Target, an ANTAR domain-containing protein from Rhodobacterales (possibly a single domain of it): MAKEEELIRLERELVDTRNAAVAMILGMAEGIVSSPAGREELASGFEAAAKDADQVTKRLATLVSLALRNGGRC

Starting binder, a nanobody: EVQLVESGGGLVQPGGSLRLSCAASGFTISDVAMAWFRQAPGKEREFVAESISPDDTLYGASVVGRFTMSRDDSKNTVYLQMNSLRAEDTAVYYCAALLAGGRFSLTWYWGQGTLVTVSS

Modelled complex:
């Protein structure tokens, strides 16, 4: 019971922390590139760099790449 | 306008199954991470499942092995197949999309939720 609630809290914190980290990375990237072509080039770079990485790194790279390709659109 | 509409919730007995659907509009689900969360009365929102791509799905420890998340890109819809349901699975289930909004912003956009009640 107490352990179940703590696990729920930890899993939520992990998701929140990951999303915040991706948002920080996006903020840095958007300071470097300002065009759709530049965003695409950077997105492809993240995916290529993470190709042989562990699953956590690949997931981060995928999230950053998705957001770069869809940035400015809600 | 971004919208997420969950459906498929209801009353089910322990050990039973339900399939939830989430129809998305205003964006294309293949372009974003999609997730399911749930919230039982008086408890914090709980992560249930997340799909970044068709082959990359992450599950919460309380549901792994029992729930399966999937996508149908042609219908712009995600699903949650819930098997071996237990009383503790009773909650409002929310579909969520992780969308980039404005500069330096990555936020979950939530549906209204669908109630699942597991009762003996």
């Amino acid at each position: 019971m107490a352990k179940e609630e703590e696990l729920i809290r930890l899993e939520r914190e992990l998701v929140d922390t990951r999303n915040a980290a991706v948002a920080m990375i996006l903020g840095m990237a958007e300071g470097i590139v300002s065009s759709p072509a530049g965003r695409e080039e950077l997105a492809s770079g993240f995916e290529a760099a993470a190709k042989d990485a562990d699953q956590v790194t690949k997931r981060l790279a995928t999230l950053v790449s998705l957001a770069l390709r869809n940035g400015g659109r809600c | 306008e971004v919208q997420l509409v969950e459906s498929g919730g209801g009353l089910v007995q322990p050990g039973g199954s339900l399939r939830l659907s989430c129809a998305a509009s205003g964006f294309t689900i293949s372009d974003v991470a999609m997730a399911w969360f749930r919230q039982a009365p008086g408890k914090e929102r709980e992560f249930v499942a997340e799909s970044i791509s068709p082959d990359d799905t992450l599950y919460g420890a309380s549901v792994v092995g029992r729930f399966t998340m999937s996508r149908d890109d042609s219908k712009n819809t995600v699903y949650l197949q819930m098997n071996s349901l237990r009383a503790e699975d009773t909650a409002v289930y929310y579909c969520a999309a992780l969308l980039a909004g404005g500069r330096f912003s990555l936020t979950w956009y939530w549906g209204q939720g669908t109630l699942v009640t597991v009762s003996s």

The site is helical. The binder's framework meets target residues from Leu7 to Val15, its CDR3 loop lies along Val15 to Gly27, and its CDR2 loop covers Gln55 to Leu63 and forms a salt bridge with Arg18. Numbering is sequential along each chain rather than by an antibody scheme.

All structures and outcomes here are computed, not measured. Each trial makes replacements in the binder and is compared with the parent sequence, the best design up to that point.

## Trial 1

Binder Ile52 (CDR2) rests against target Arg59, Thr62 and Leu63, and Phe104 (CDR3) against Gly27. Is I52W with F104V likely to hurt the interaction?

Prediction: Yes, badly. Trp52 additionally reaches target Leu66 and Val104 shifts to Leu26 and Glu30, but binder Leu58 and Trp108 lose their hold on Arg59 and Val15. The bulky tryptophan may displace the binder, though either replacement could be responsible.

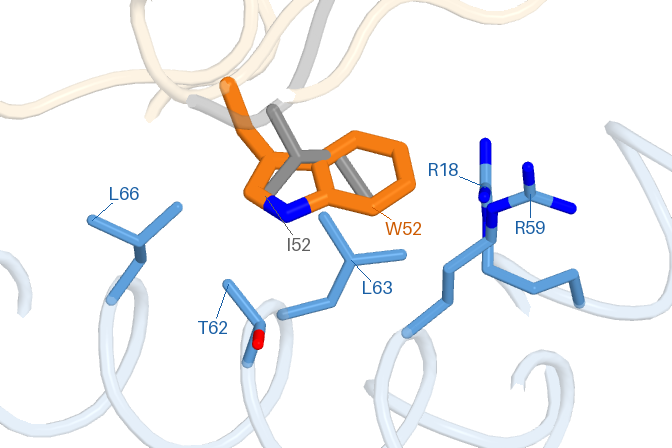
I52W near target Arg59, Thr62, Leu63 and Leu66, with the old side chain gray, the new one orange and target residues blue. Throughout, dashed lines are the polar contacts of just the one model drawn; the description keeps to bonds found in a majority of the models.

## Trial 2

In CDR3, Leu98 touches target Asn19, while Phe104 covers Gly27. What should L98Y with F104L do to binding strength?

Prediction: Probably weaken it greatly. Tyr98 hydrogen-bonds to the target's Asn19 backbone and reaches Leu63, while Leu104 moves to Glu30 and Leu68. Binder Trp108 leaves Val15, suggesting that the new contacts come at the expense of the overall fit.

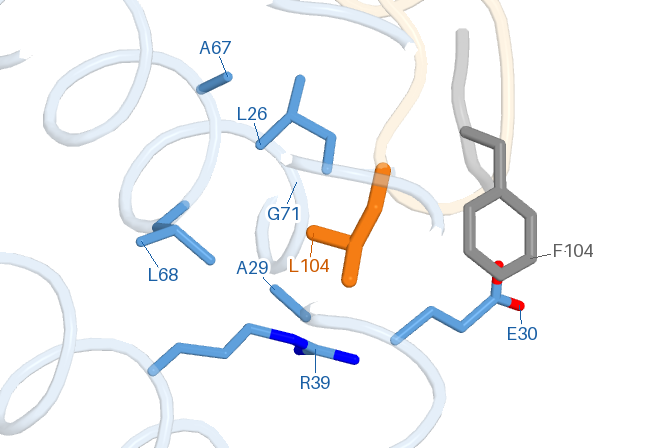
F104L near target Glu30 and Leu68, with the old binder laid onto the new pose.

## Trial 3

Asp56 (CDR2) has a hydrogen bond to target Gln55 and a salt bridge with Arg59; Phe104 lies on Gly27. Does the D56H, F104H variant bind more tightly or more loosely?

Prediction: More loosely. His104 stays on Gly27, and His56 meets target Lys58, Arg59 and Thr62, hydrogen-bonding to the last. Giving up an acid beside basic residues is a plausible cost, as is the more polar ring at 104.

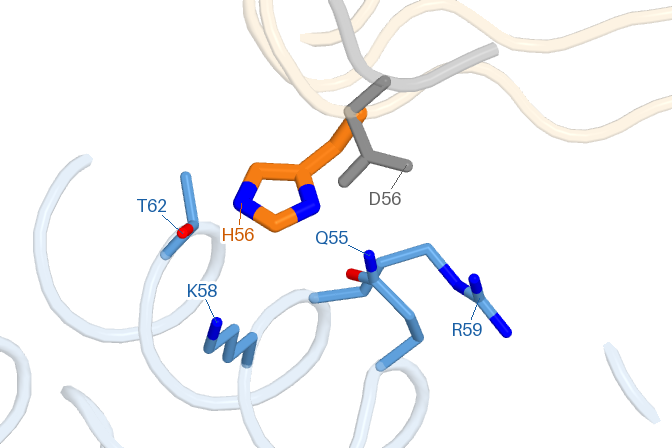
D56H among target Gln55, Lys58, Arg59 and Thr62.

## Trial 4

Leu58 (CDR2) leans on target Arg59, and Leu106 (CDR3) on Val22 and Ala23. How should L58M with L106P rank against the parent sequence?

Prediction: Far below it. Met58 keeps the Arg59 contact, whereas Pro106 trades target Val22 for Leu26. Proline shortens the side chain and constrains the backbone, making it the likelier culprit.

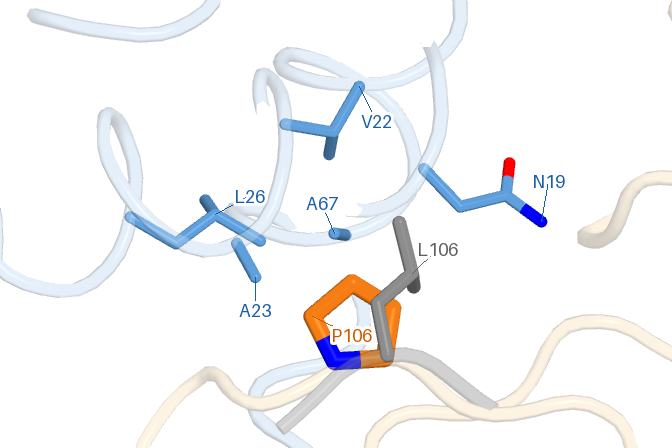
L106P beside target Val22, Ala23 and Leu26.

## Trial 5

In CDR3, Arg103 only grazes target Glu30, and Trp108 sits against Val15. With R103A and W108S, is binding tighter, looser or the same?

Prediction: Looser. Ala103 still grazes Glu30, but Ser108 has no lasting contact. Binder Leu106 picks up target Asn19, which apparently cannot offset the loss of hydrophobic cover over Val15.

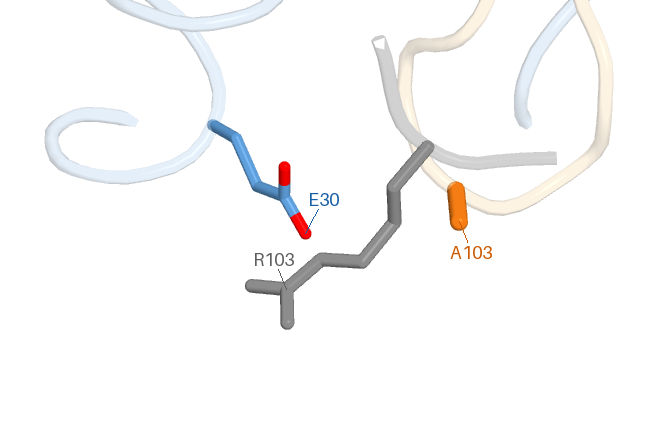
R103A near target Glu30.

## Trial 6

Leu99 (CDR3) makes no consistent contact, while Leu106 covers target Val22 and Ala23. Were the binder to carry L99P and L106A, how would it fare?

Prediction: Likely far worse than the parent sequence. The complex cannot be placed reliably, so no new contacts can be read. Proline may distort the loop, and alanine offers much less hydrophobic surface.

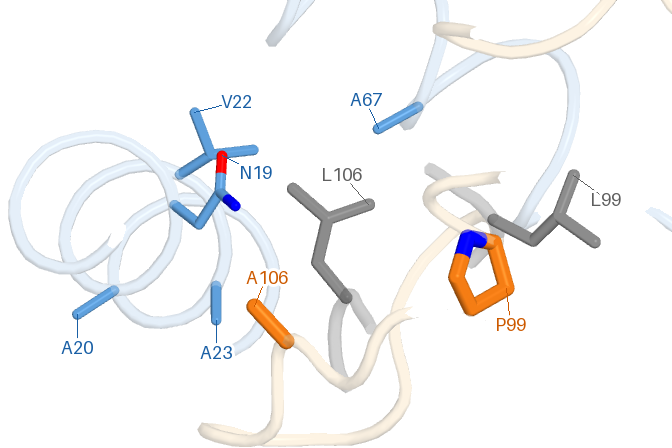
L106A and L99P, with target Asn19, Val22 and Ala23.

## Trial 7

Ser53 (CDR2) has no regular partner, and Ala100 (CDR3) just brushes target Arg73 and Cys74. Would S53G with A100R harm the interaction?

Prediction: No, it should help. Arg100 lies along target Leu26 and forms a salt bridge with Glu30, and binder Arg103 gains a backbone-to-backbone hydrogen bond with Gly27. Arginine's long stem and charged tip suit this hydrophobic and acidic pair, although Gly53, still without firm contact, could also contribute. Both replacements are carried forward.

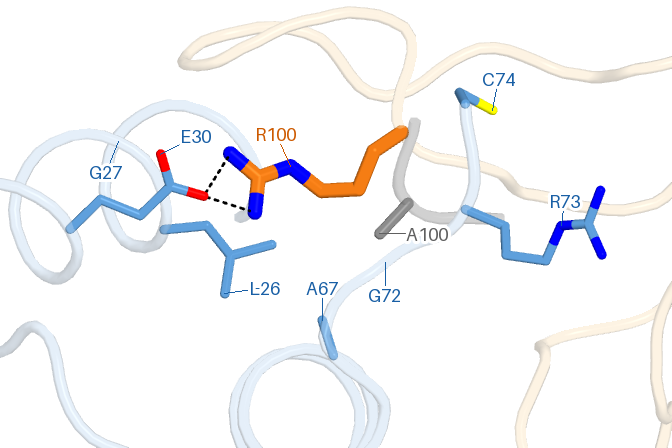
A100R with target Leu26, Gly27 and Glu30.

## Trial 8

Pro54 (CDR2) has no persistent contact with the target. What would you expect P54D to do to binding, if anything?

Prediction: Probably strengthen it. Asp54 finds no partner either. Elsewhere, binder Leu98 gains target Leu63, and binder Arg45 loses a backbone hydrogen bond to Arg12. The contacts do not clearly explain the gain; a freer loop or an acid facing a basic region might. P54D joins the parent sequence.

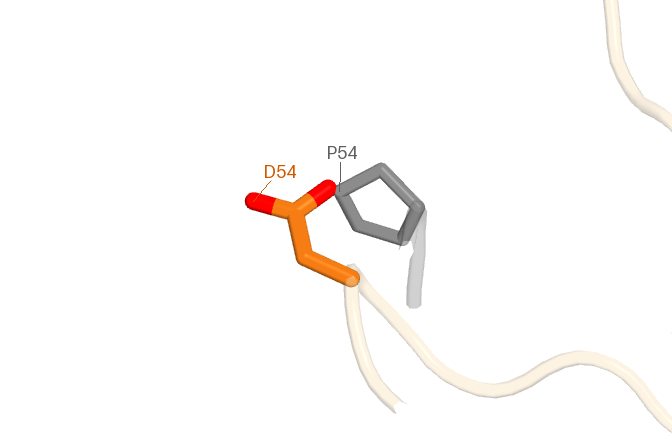
P54D, with the old binder laid onto the new pose and no target residue close enough to draw.

## Trial 9

Asp31 (CDR1) touches target Asn70, and Glu50 (CDR2) pairs with Arg18. Does the D31E, E50P variant hold the target more tightly or more loosely?

Prediction: Much more loosely, with no trustworthy arrangement of the complex. D31E is chemically mild, whereas E50P removes the salt-bridging acid and puts proline in a strand, so suspicion falls mainly on the latter.

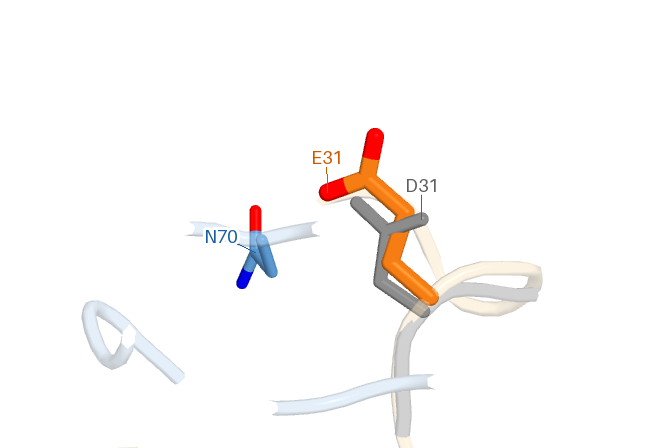
D31E near target Asn70, with the variant laid onto the earlier design's pose.

## Trial 10

Phe104 now contacts target Met24 and Gly27, and Leu106 contacts Val22, Ala23 and Leu26. Where should F104L with L106Y rank?

Prediction: Below the parent sequence. Tyr106 adds target Ala67 and a hydrogen bond to the Leu63 backbone, but Leu104 only skims the helix. Binder Arg103 loses its backbone-to-backbone bond with Gly27, and Leu98 loses Leu63, so CDR3 seems less well seated.

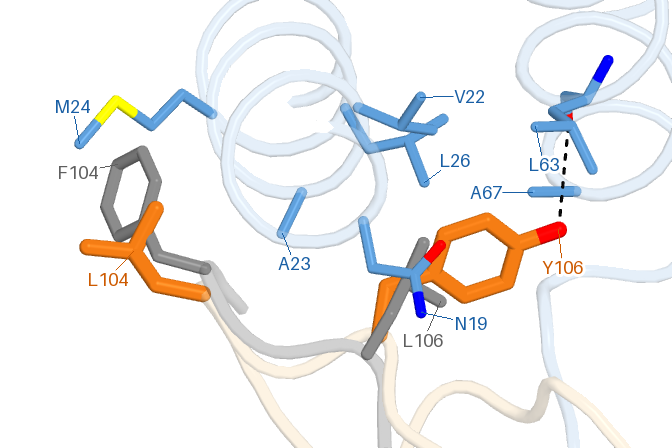
L106Y and F104L, with target Val22, Ala23, Met24, Leu26, Leu63 and Ala67.

## Trial 11

Leu98 spans target Asn19 and Leu63, while Arg103 hydrogen-bonds to the Gly27 backbone. What is the verdict on L98I with R103K: tighter, looser or the same?

Prediction: Far looser. Ile98 keeps only Asn19, and Lys103 touches Gly27 without the hydrogen bonds. Both replacements look conservative, but branching and hydrogen-bond geometry may matter more here than chemical class.

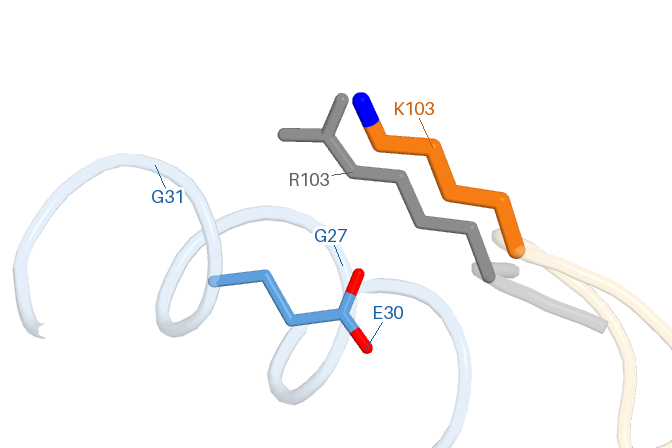
R103K near target Gly27, Glu30 and Gly31.

## Trial 12

Leu58 still rests against target Arg59. How would the binder fare with L58M alone?

Prediction: Likely on par with the parent sequence, which is retained. Met58 keeps that contact, and binder Asp56 gains a hydrogen bond to target Gln55. Either side chain seems able to lie along the arginine, which points further toward L106P as the problem in trial 4.

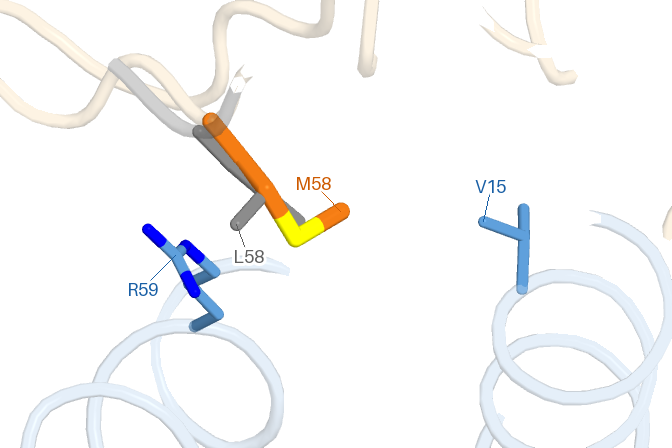
L58M with target Val15 and Arg59.

## Trial 13

Asp55 (CDR2) touches target Lys58 and hydrogen-bonds to Thr62; Leu99 now touches Cys74. Is D55S with L99I likely to hurt binding?

Prediction: No, it should improve it. Ser55 keeps only Lys58, and Ile99 has no stable contact. However, binder Asp54 now forms a salt bridge with Lys58, Asp56 gains a backbone hydrogen bond to Gln55, and Arg45 regains its bond to Arg12. Serine may let the neighboring acids settle better, though L99I could share the credit. Both are kept.

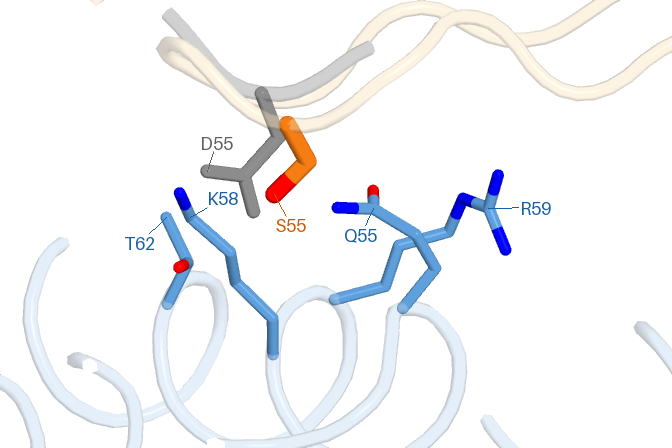
D55S among target Gln55, Lys58, Arg59 and Thr62.

## Trial 14

Phe104 lies across target Met24 and Gly27. What should F104L alone do to the strength of binding?

Prediction: Probably weaken it. Leu104 retains only Gly27, and binder Arg100 and Arg103 lose hydrogen bonds to the backbones of Leu26 and Gly27. Glycine leaves a flat patch on a helix, which a broad, nonpolar ring plausibly covers best.

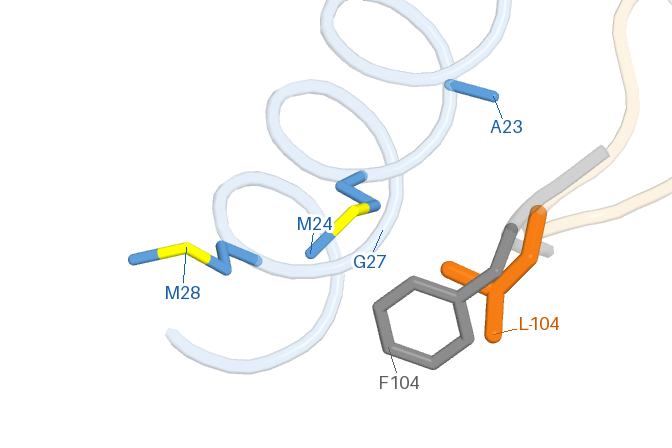
F104L beside target Ala23, Met24, Gly27 and Met28.

## Trial 15

Ser30 (CDR1) lightly brushes target Leu66, and Gly53 brushes Thr62 and Leu66. Does S30V with G53S bind more tightly or more loosely than the parent sequence?

Prediction: More loosely. Neither new residue holds a contact. Binder Asp56 gains a salt bridge with target Arg59 but loses its backbone hydrogen bonds, and Asp54 loses its bridge to Lys58. Glycine may permit the favorable CDR2 shape, but S30V cannot be ruled out.

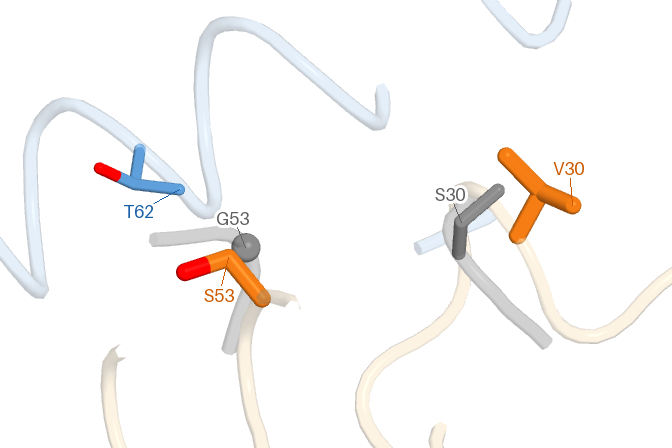
G53S and S30V, with target Thr62.

## Trial 16

Ala33 (CDR1) makes marginal contact with target Leu63, and Phe104 covers Met24 and Gly27. How should A33Y with F104T be ranked?

Prediction: Far below the parent sequence. Tyr33 presses against target Leu63, which binder Leu98 loses, and Thr104 exchanges Met24 for Glu30. The Asp54 bridge to Lys58 also goes, and Arg100 approaches the like-charged target Arg39. Crowding at 33 and the missing ring at 104 may both contribute.

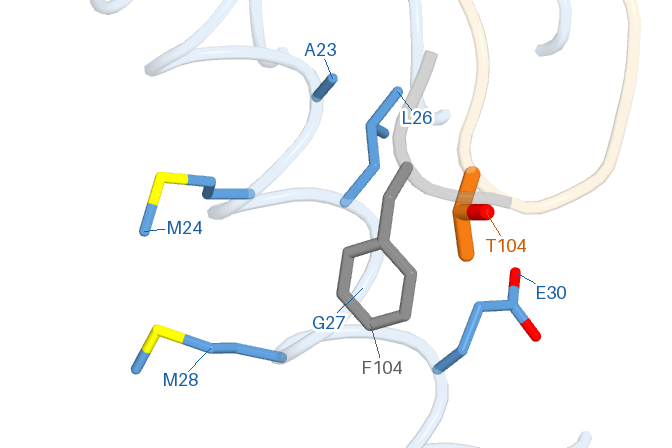
F104T with target Met24, Gly27 and Glu30.

## Trial 17

Leu98 touches both Asn19 and Leu63 of the target. Does L98F make binding tighter, looser or the same?

Prediction: Much looser. Phe98 keeps only Asn19, while binder Phe104 loses Met24, Leu106 trades Val22 for Leu26, and Arg100 loses its bond to the Leu26 backbone. With tyrosine and isoleucine also appearing in poor variants, this space seems to need leucine's particular shape.

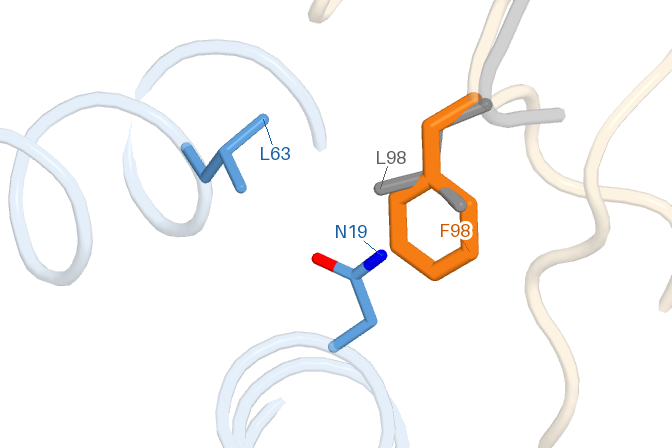
L98F with target Asn19 and Leu63.

## Trial 18

Ile52 sits against target Arg59, Thr62 and Leu63. Were the binder to carry I52W alone, how would it fare?

Prediction: Likely far worse. Trp52 keeps those neighbors and adds a hydrogen bond to the Arg59 backbone, but binder Asp54 loses its bridge to Lys58 and Asp56 loses Gln55. The large ring probably pushes CDR2 out of position.

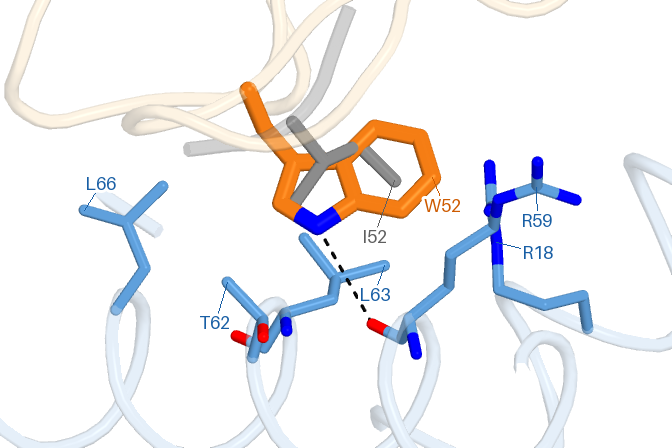
I52W among target Arg18, Arg59, Thr62, Leu63 and Leu66.

## What this target wants

The best design comes from trial 13 and carries S53G, P54D, D55S, L99I and A100R. It is predicted to bind far better than the start, with a confidently modelled interface.

Final sequence: EVQLVESGGGLVQPGGSLRLSCAASGFTISDVAMAWFRQAPGKEREFVAESIGDSDTLYGASVVGRFTMSRDDSKNTVYLQMNSLRAEDTAVYYCAALIRGGRFSLTWYWGQGTLVTVSS

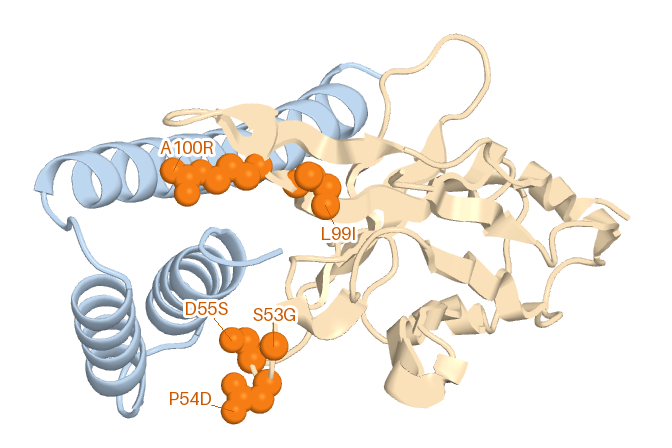
The final complex, target pale blue and binder pale orange, with side chains that differ from the start as orange spheres.

In CDR3, the predictions favor leucine at 98, between target Asn19 and Leu63, and phenylalanine at 104, over Met24 and Gly27. On evidence from paired replacements, they also favor Arg100 against target Leu26 and Glu30, Arg103 bonded to Gly27, Leu106 on Val22 and Ala23, and Trp108 on Val15.

In CDR2, they favor compact, hydrophobic Ile52 and leucine or methionine at 58, beside target Arg59. Acids at 50, 54 and 56 suit the surface formed by target Arg18, Gln55, Lys58 and Arg59, with small Gly53 and Ser55 among them. The framework, left unchanged, covers target Ile8 to Val15.

The predictions argue against tryptophan at 52, a ring at 98 and smaller side chains at 104, and less directly against proline at 50, 99 or 106. A new contact is of little apparent value when it unseats the contacts around it.